# Designing a minibinder against a pentapeptide repeat protein

A binder for this site has to cover a chemically mixed surface. Aromatic rings lie among acidic side chains, arginines and glycine-containing loops, so burying a nonpolar patch can also mean shutting a charged or polar group away from water. The target is a pentapeptide repeat-containing protein from Anaerolineae, possibly a single domain of it, and the binder is a 69-residue minibinder.

Target sequence: MTVDEFLDKYYEGENNFEGVDLSGQNLEGLRLTDLNFSGANFAGANLEGAFLEGANLTNANLSGANLRGAELDRTNLTGANTAGANFDGAFFSSTIMPDGSVK

Starting binder: MSKEERVLEWVKEYYEENGRAPTIDKAMEKAKEVFGPEEGSEEFFAEVAHEALRALSETESFKKPKRPR

Modelled complex:
Amino acid sequence: MTVDEFLDKYYEGENNFEGVDLSGQNLEGLRLTDLNFSGANFAGANLEGAFLEGANLTNANLSGANLRGAELDRTNLTGANTAGANFDGAFFSSTIMPDGSVK
Amino acid sequence: MSKEERVLEWVKEYYEENGRAPTIDKAMEKAKEVFGPEEGSEEFFAEVAHEALRALSETESFKKPKRPR
């Protein structure tokens, strides 16, 4: 799915993006708050400064993703693959980490 | 309008024009322009920038998805 296709659905009021493939897409600075991305593929995606407060990223593939400065308040990362992901300056608060611990 | 409110207003305008929030580096550059670059540390401007970005995320316009043309 392209970022343009994603935004079309998002503007139509869709909140469920379970299993969506957004690998390599540029999601910089987008409002992704409270969306369901369970099992989604964000491999190599640019999520710099994205607003992911309350988002469900359980079992998501974030390998190689850029999450520099992302807002991760209350984000659920349980089971996510974060190998090689960049979390520099990301904001954690009540964030469920891939191993299930809370940050 | 306070200097902090001017930075937030710029961040909102950026979002409305681009459909994306500015990076923290761009928001810091705006903060330095508004406050004067000698009026604070890098950490101060980073805090101003981050507070503006968090405030954007709570605005009514940000709660409804937007897409510039």

All structures here are computed, as is every judgment of whether a substitution strengthens, weakens or preserves binding; none is measured. Each variant is made from the running best and compared with it.

## The helices and the Phe91 patch

The A46K variant is predicted to bind the target better than the starting design. In the binder's third helix, Ala46 has no lasting contact with the target, whereas Lys46 reaches the target's Phe91. The gain probably comes from the lysine's long hydrocarbon stem, which can lie against a ring while its charged tip stays in water. A46K is carried forward.

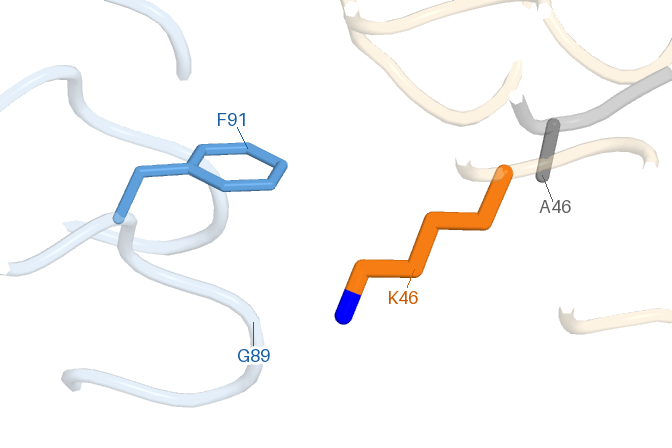
A46K beside the target's Gly89 and Phe91, with the old side chain in gray, the new one in orange and target residues in blue. These views use one predicted model apiece and draw its polar contacts as dashes; the description keeps to bonds found in a majority of the models.

For Y15F/I24L/K66R, the model expects binding to rise. In the second helix, Ile24 only grazes the target's Gly69 and Phe91, while Leu24 settles against both. Position 15, in the first helix, stays clear of the target, and Arg66 keeps the backbone hydrogen bond that Lys66 makes to the target's Tyr11. The binder's Arg67 also picks up a salt bridge to the target's Asp4. The closer fit of leucine is a plausible cause, though no substitution is tested alone. All three join A46K in the running best.

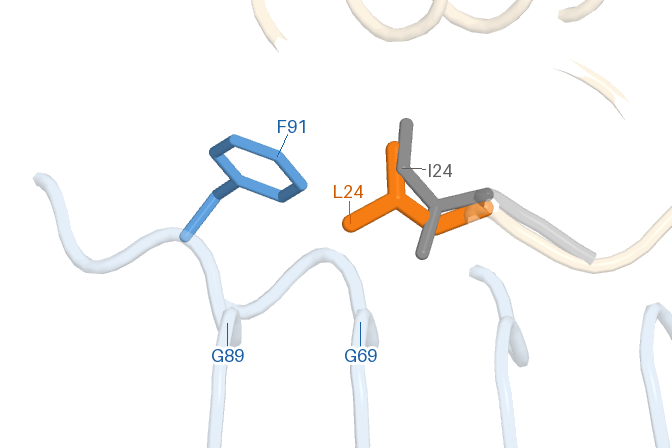
I24L with the target's Gly69, Gly89 and Phe91.

## The C-terminal tail and the loop at positions 20 and 21

Carrying P68E, the binder is predicted to bind worse than the running best. Pro68, near the end of the tail, rests against the target's Leu7 and Leu30, and glutamate finds no stable partner there. A compact nonpolar ring seems to suit these leucines better than a flexible acid does, so proline stays.

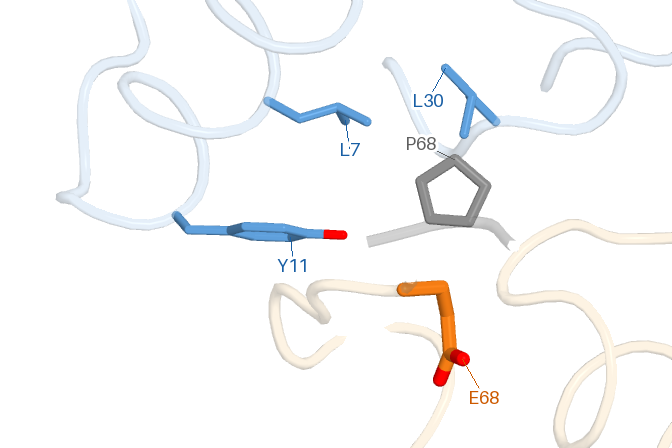
P68E with the target's Leu7, Tyr11 and Leu30.

The F62M variant comes out weaker in the prediction. Phe62, at the start of the tail, lies against the target's Arg31 and Phe51. Met62 keeps both contacts and adds a backbone hydrogen bond to Arg31, although farther along the tail Arg67 loses its salt bridge to the target's Asp4. A flat ring may fit between an arginine and another ring better than a flexible thioether can. The substitution is dropped.

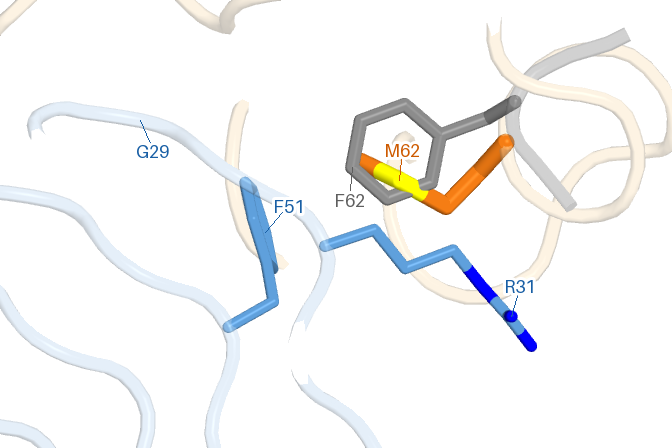
F62M with the target's Gly29, Arg31 and Phe51.

For R20M, the model expects binding to fall sharply. Arg20, in the loop after the binder's first helix, hydrogen bonds to the target's Asn26 and to the backbone of Glu28, and touches Gly29. Methionine keeps only the Gly29 contact. It has much of arginine's reach but none of its side-chain hydrogen bond donors, which suggests that the polar tip is what matters. Arg20 is retained.

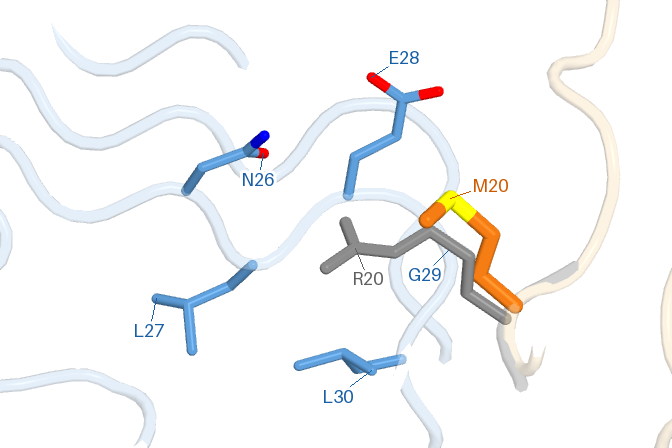
R20M beside the target loop from Asn26 to Leu30.

With P65F, the binder is expected to bind far worse than the running best. Pro65 sits against the target's Tyr10 and Tyr11, while the larger phenylalanine touches only Tyr11. On either side, the binder's Lys63 loses the target's Arg31 and Pro68 loses Leu7. Proline probably both fits the tyrosines and holds the tail in shape, and a new salt bridge from the binder's Lys26 to the target's Glu28 does not make up for its loss. Pro65 stays.

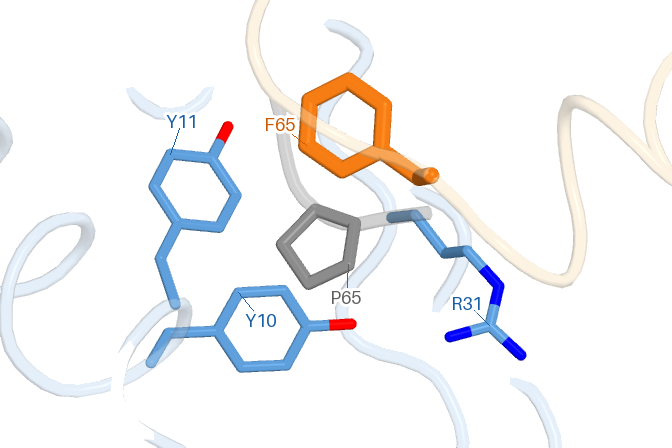
P65F with the target's Tyr10, Tyr11 and Arg31.

The A21K variant is predicted to bind the target far worse. Ala21 makes a backbone-to-backbone hydrogen bond with the target's Gly29 and tucks its methyl group against Gly29 and Phe51. With lysine, the model cannot place the binder reliably, so there are no new contacts to interpret. A long, charged side chain likely has no room where two backbones come this close. Alanine is kept.

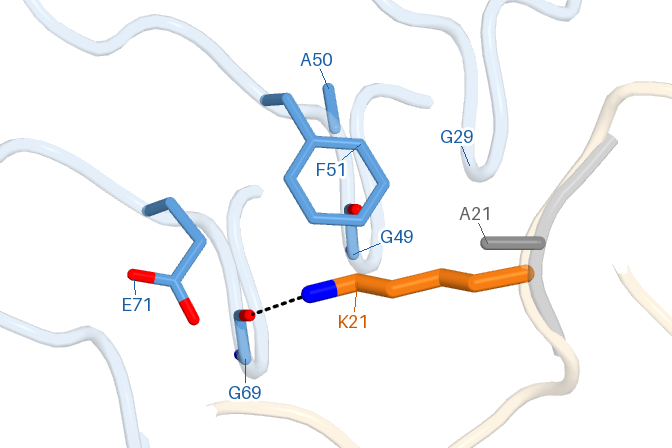
A21K among target residues including Gly29, Gly49, Phe51 and Glu71.

For R67Y, the model expects binding to hold about level. Arg67 forms salt bridges with Asp4 and Asp8 on the target's helix. Tyrosine gives these up, but lies against Leu7, Asp8 and Tyr11, hydrogen bonds to Asp8 and makes a backbone hydrogen bond to Tyr11. The new contacts appear to be a fair exchange for the charge pairing. With no clear gain, the running best keeps Arg67.

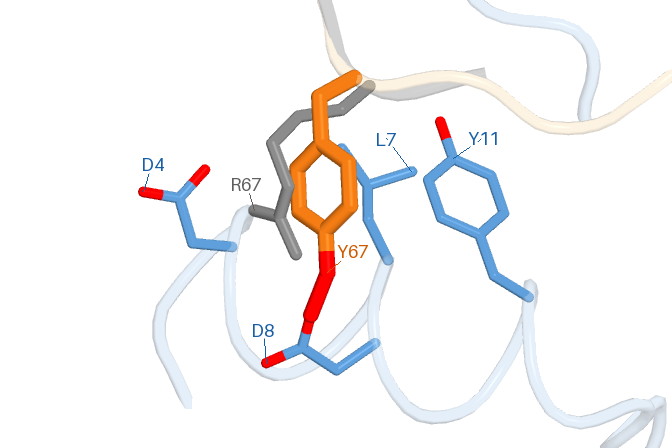
R67Y with the target's Asp4, Leu7, Asp8 and Tyr11.

Carrying A21D, the binder is predicted to bind much worse than the running best. Alanine's close fit against the target's Gly29 and Phe51 again gives way to an uncertain placement of the binder. Aspartate is shorter than lysine and opposite in charge, so the trouble is unlikely to be the sign of the charge. Crowding, or the cost of burying any charge, would fit both results. A21D is discarded.

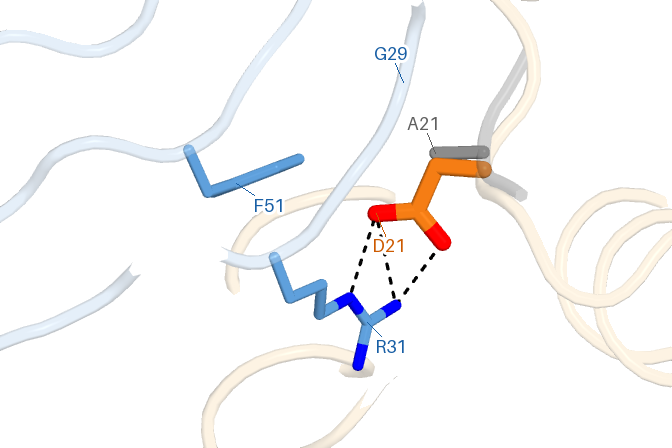
A21D with the target's Gly29, Arg31 and Phe51.

## The central face around Gly29, Phe51 and Arg68

The R20Y/L24I/L53F variant is far weaker by the model's estimate. Tyr20 touches the target's Gly29 but, like methionine, lacks arginine's hydrogen bonds to Asn26 and Glu28. Ile24 contacts the target's Arg68 as well as Gly69 and Phe91, and Phe53 in the third helix meets Phe51 as Leu53 does. The binder's Ala21 also loses its snug contact with Gly29. Given R20M, the lost hydrogen bonds are the likeliest cause, but the substitutions cannot be separated and none is kept.

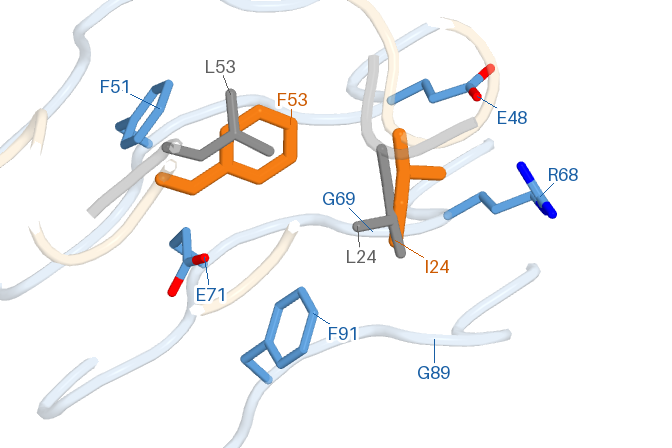
L24I and L53F with target residues including Phe51, Arg68, Gly69 and Phe91.

For D25Q, the model expects binding to fall. Asp25, in the second helix, forms a salt bridge with the target's Arg68 while sitting close to the like-charged Glu48. Neutral glutamine removes both the attraction and the repulsion and makes no lasting contact of its own. The binder's Arg67 loses its bridge to Asp4 as well. The Arg68 pairing seems to be worth more than the nearby acid costs, and Asp25 remains.

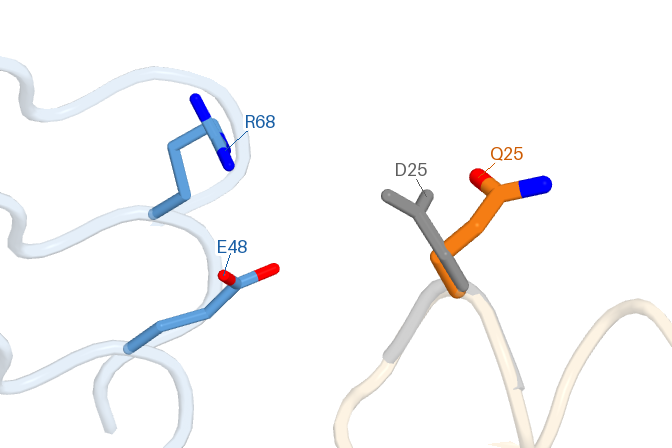
D25Q with the target's Glu48 and Arg68.

With A21V, the binder is predicted to bind far worse than the running best. Valine keeps the backbone hydrogen bond to the target's Gly29 and still touches Gly29 and Phe51, so the local contacts do not explain the drop. Elsewhere, the binder's Leu53 loses Phe51 and Lys63 loses Arg31, while Pro68 gains Tyr11. The branched side chain may wedge the surfaces apart. Since valine is uncharged, size is the simplest explanation that also covers lysine and aspartate. Ala21 stays.

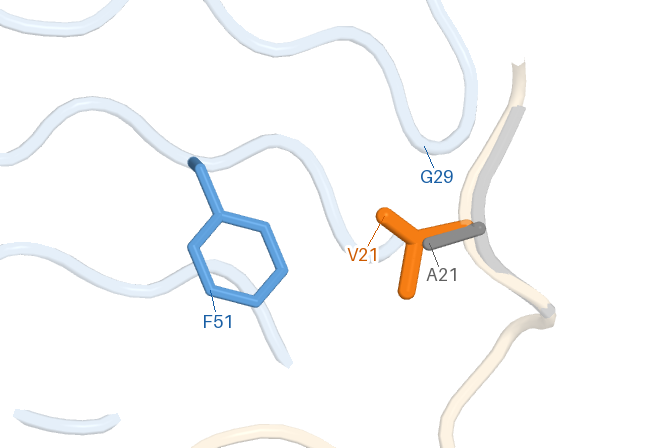
A21V with the target's Gly29 and Phe51.

## The tail and the neighboring loop and helices

The K63M/R66E/R67A variant is predicted to bind the target far worse. Met63 replaces lysine's contact against the target's Arg31 with a backbone hydrogen bond. Glu66 loses the backbone hydrogen bond to Tyr11, Ala67 loses the salt bridges to Asp4 and Asp8, and both merely brush Tyr11. Unlike tyrosine, alanine offers little in exchange at position 67. Stripping positive charge from the tail and adding an acid near the target's acidic helix may also hurt, though the individual shares are unknown. The set is dropped.

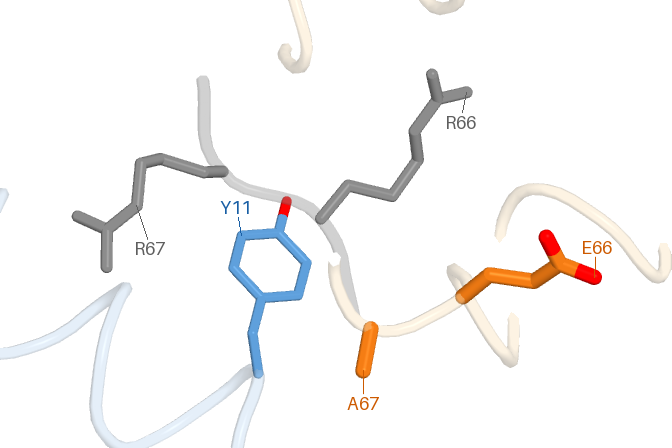
R66E and R67A near the target's Tyr11, with the old binder laid onto the new pose.

For A21V/D25Y/F62L, the model expects a steep fall in binding. It finds no dependable arrangement of the complex. The substitutions replace the methyl against the target's Gly29, the acid paired with Arg68 and the ring against Arg31 and Phe51. A21V alone is enough for a large predicted loss, so this variant says little about the other two. None is carried forward.

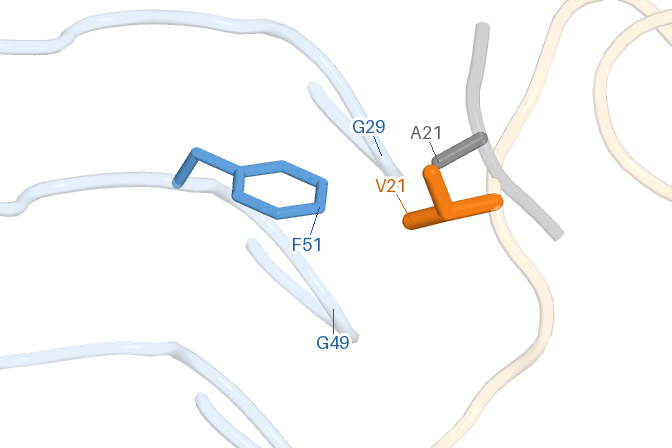
A21V with the target's Gly29, Gly49 and Phe51.

Carrying F62R/K63P/R67Y, the binder is expected to bind much worse than the running best. Its position on the target shifts. Arg62 leaves the target's Arg31 and Phe51, lying instead against Tyr10 and Gly13 and hydrogen bonding to Asn15 and the backbones of Tyr10 and Glu14. Pro63 loses the contact with Arg31, and Tyr67 makes no stable contact at all. Because R67Y alone is tolerated, the substitutions at 62 and 63 probably reroute the tail, perhaps through repulsion from Arg31 or proline's backbone restraint. The running best is unchanged.

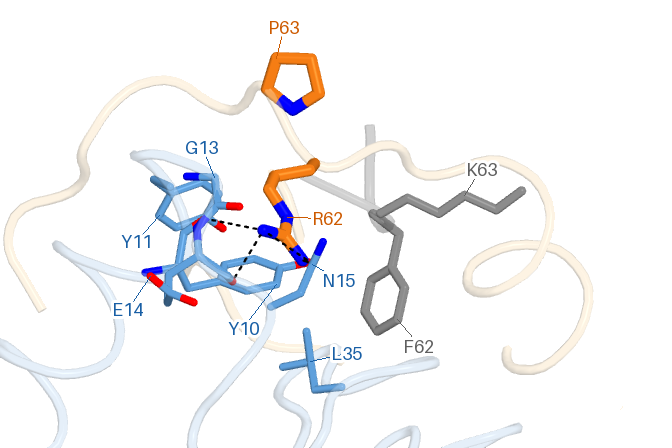
F62R and K63P near the target's Tyr10, Gly13, Glu14 and Asn15, with the old binder laid onto the new pose.

The K26H/K63W/R66V variant also scores as a far weaker binder in the prediction. In the second helix, His26 loses lysine's faint contact with the target's Glu28. Trp63 lies against the target's Arg31 and Thr33 and adds a backbone hydrogen bond to Arg31, while Val66 keeps the backbone bond to Tyr11. These local changes do not readily explain the result. The binder's Leu24, however, loses Gly69 and Phe91, and Arg20 no longer rests on Gly29, so the helical body may be seated less well despite new contacts from Arg54 and Leu56. The substitutions are not kept.

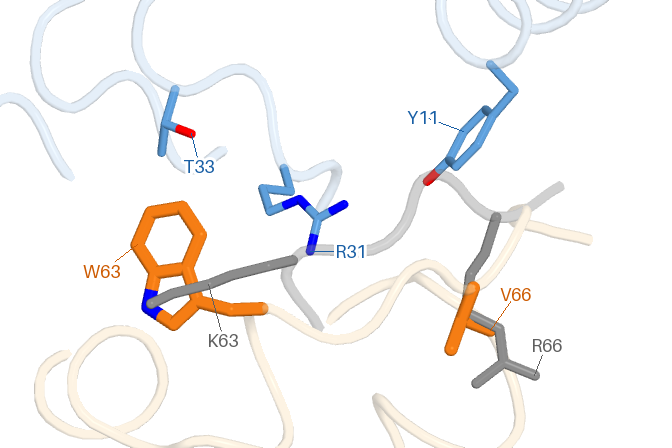
K63W and R66V with the target's Tyr11, Arg31 and Thr33.

For F62D, the model expects binding to drop steeply. Aspartate could in principle pair with the target's Arg31, but it holds neither that residue nor Phe51. The effect spreads, with the binder's Leu24 losing Gly69 and Phe91 and Lys46 losing Phe91, although Leu56 gains Phe51 and Ser57 hydrogen bonds to the target's Glu53. Taken with the milder loss for methionine, this suggests that position 62 needs nonpolar bulk, preferably a ring. Phe62 stays.

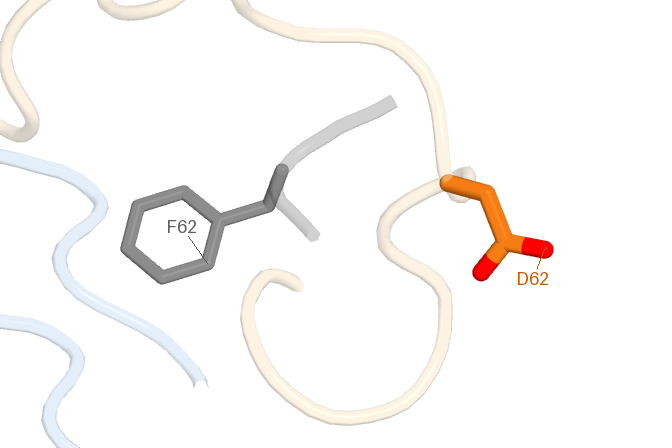
F62D with the old binder laid onto the new pose and no target residue near enough to draw.

With R20Q/S57T/K63R, the binder is predicted to bind far worse than the running best. No reliable complex emerges. The replaced residues are Arg20, with its hydrogen bonds to the target's Asn26 and Glu28, Ser57 in the third helix against Phe51, and Lys63 against Arg31. Glutamine can donate hydrogen bonds but is shorter than arginine and uncharged, so it may be a poor stand-in. The other two substitutions could contribute too, and all are discarded.

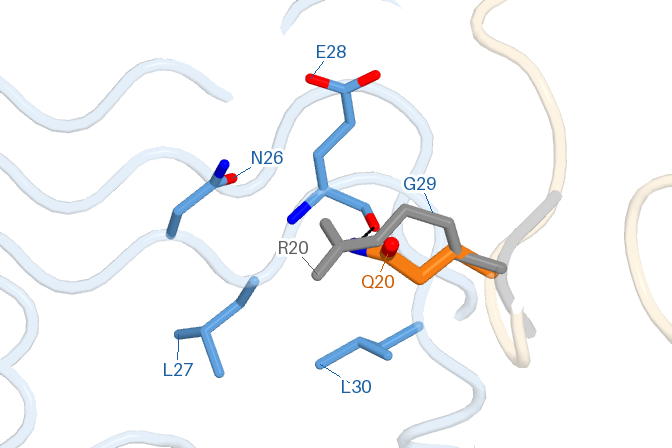
R20Q beside the target's Asn26, Leu27, Glu28, Gly29 and Leu30.

The R20Q/K26R/F62M variant is likewise predicted to bind the target far worse. Again the binder cannot be placed with confidence. Besides Arg20, it replaces Lys26, which only skims the target's Glu28, and Phe62, where methionine alone already carries a predicted cost. Every variant lacking Arg20 fares very poorly, which points to R20Q without isolating it. The running best stands.

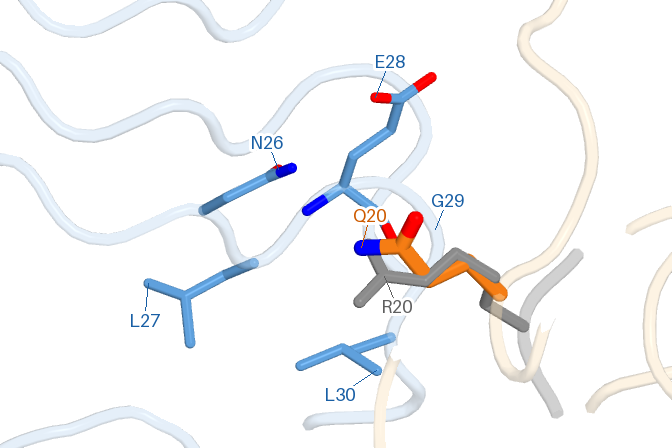
R20Q with the target loop spanning Asn26 to Leu30.

## The interface as a whole

The best design overall carries Y15F/I24L/A46K/K66R. It is predicted to bind far better than the starting design, and its interface is modelled with confidence.

Final binder: MSKEERVLEWVKEYFEENGRAPTLDKAMEKAKEVFGPEEGSEEFFKEVAHEALRALSETESFKKPRRPR

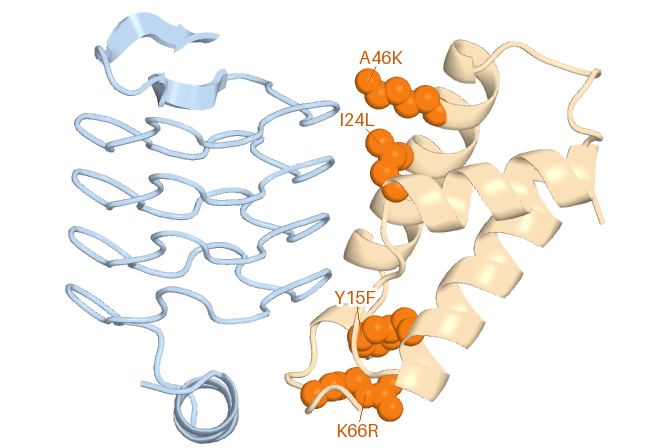
The whole final complex, with the target in pale blue, the binder in pale orange and the side chains that differ from the start as orange spheres.

At the center of the site, the predictions favor arginine at binder position 20, hydrogen bonding to the target's Asn26 and Glu28, and alanine at 21, small enough for the backbone to meet Gly29. An acid at 25 is preferred for the target's Arg68, even with Glu48 close by. The target's Phe91 appears to reward hydrocarbon contact, supplied by the stem of Lys46 and by Leu24, although leucine's advantage is seen only in combination. The binder's Thr23, His50, Leu53 and Ser57 complete this face but are not tested individually.

Along the tail, the predictions favor phenylalanine at 62 against the target's Arg31 and Phe51, proline at 65 against Tyr10 and Tyr11, and proline at 68 against Leu7 and Leu30. Position 66 bonds to Tyr11 through its backbone, and position 67 accepts either arginine for the target's aspartates or tyrosine lying along the same helix. The predictions argue against replacing Arg20, enlarging Ala21, neutralizing Asp25, putting an acid at 62 or 68, or exchanging Pro65 for a bulky ring. They also caution against prizing an added contact when it comes with the loss of established ones elsewhere on the interface.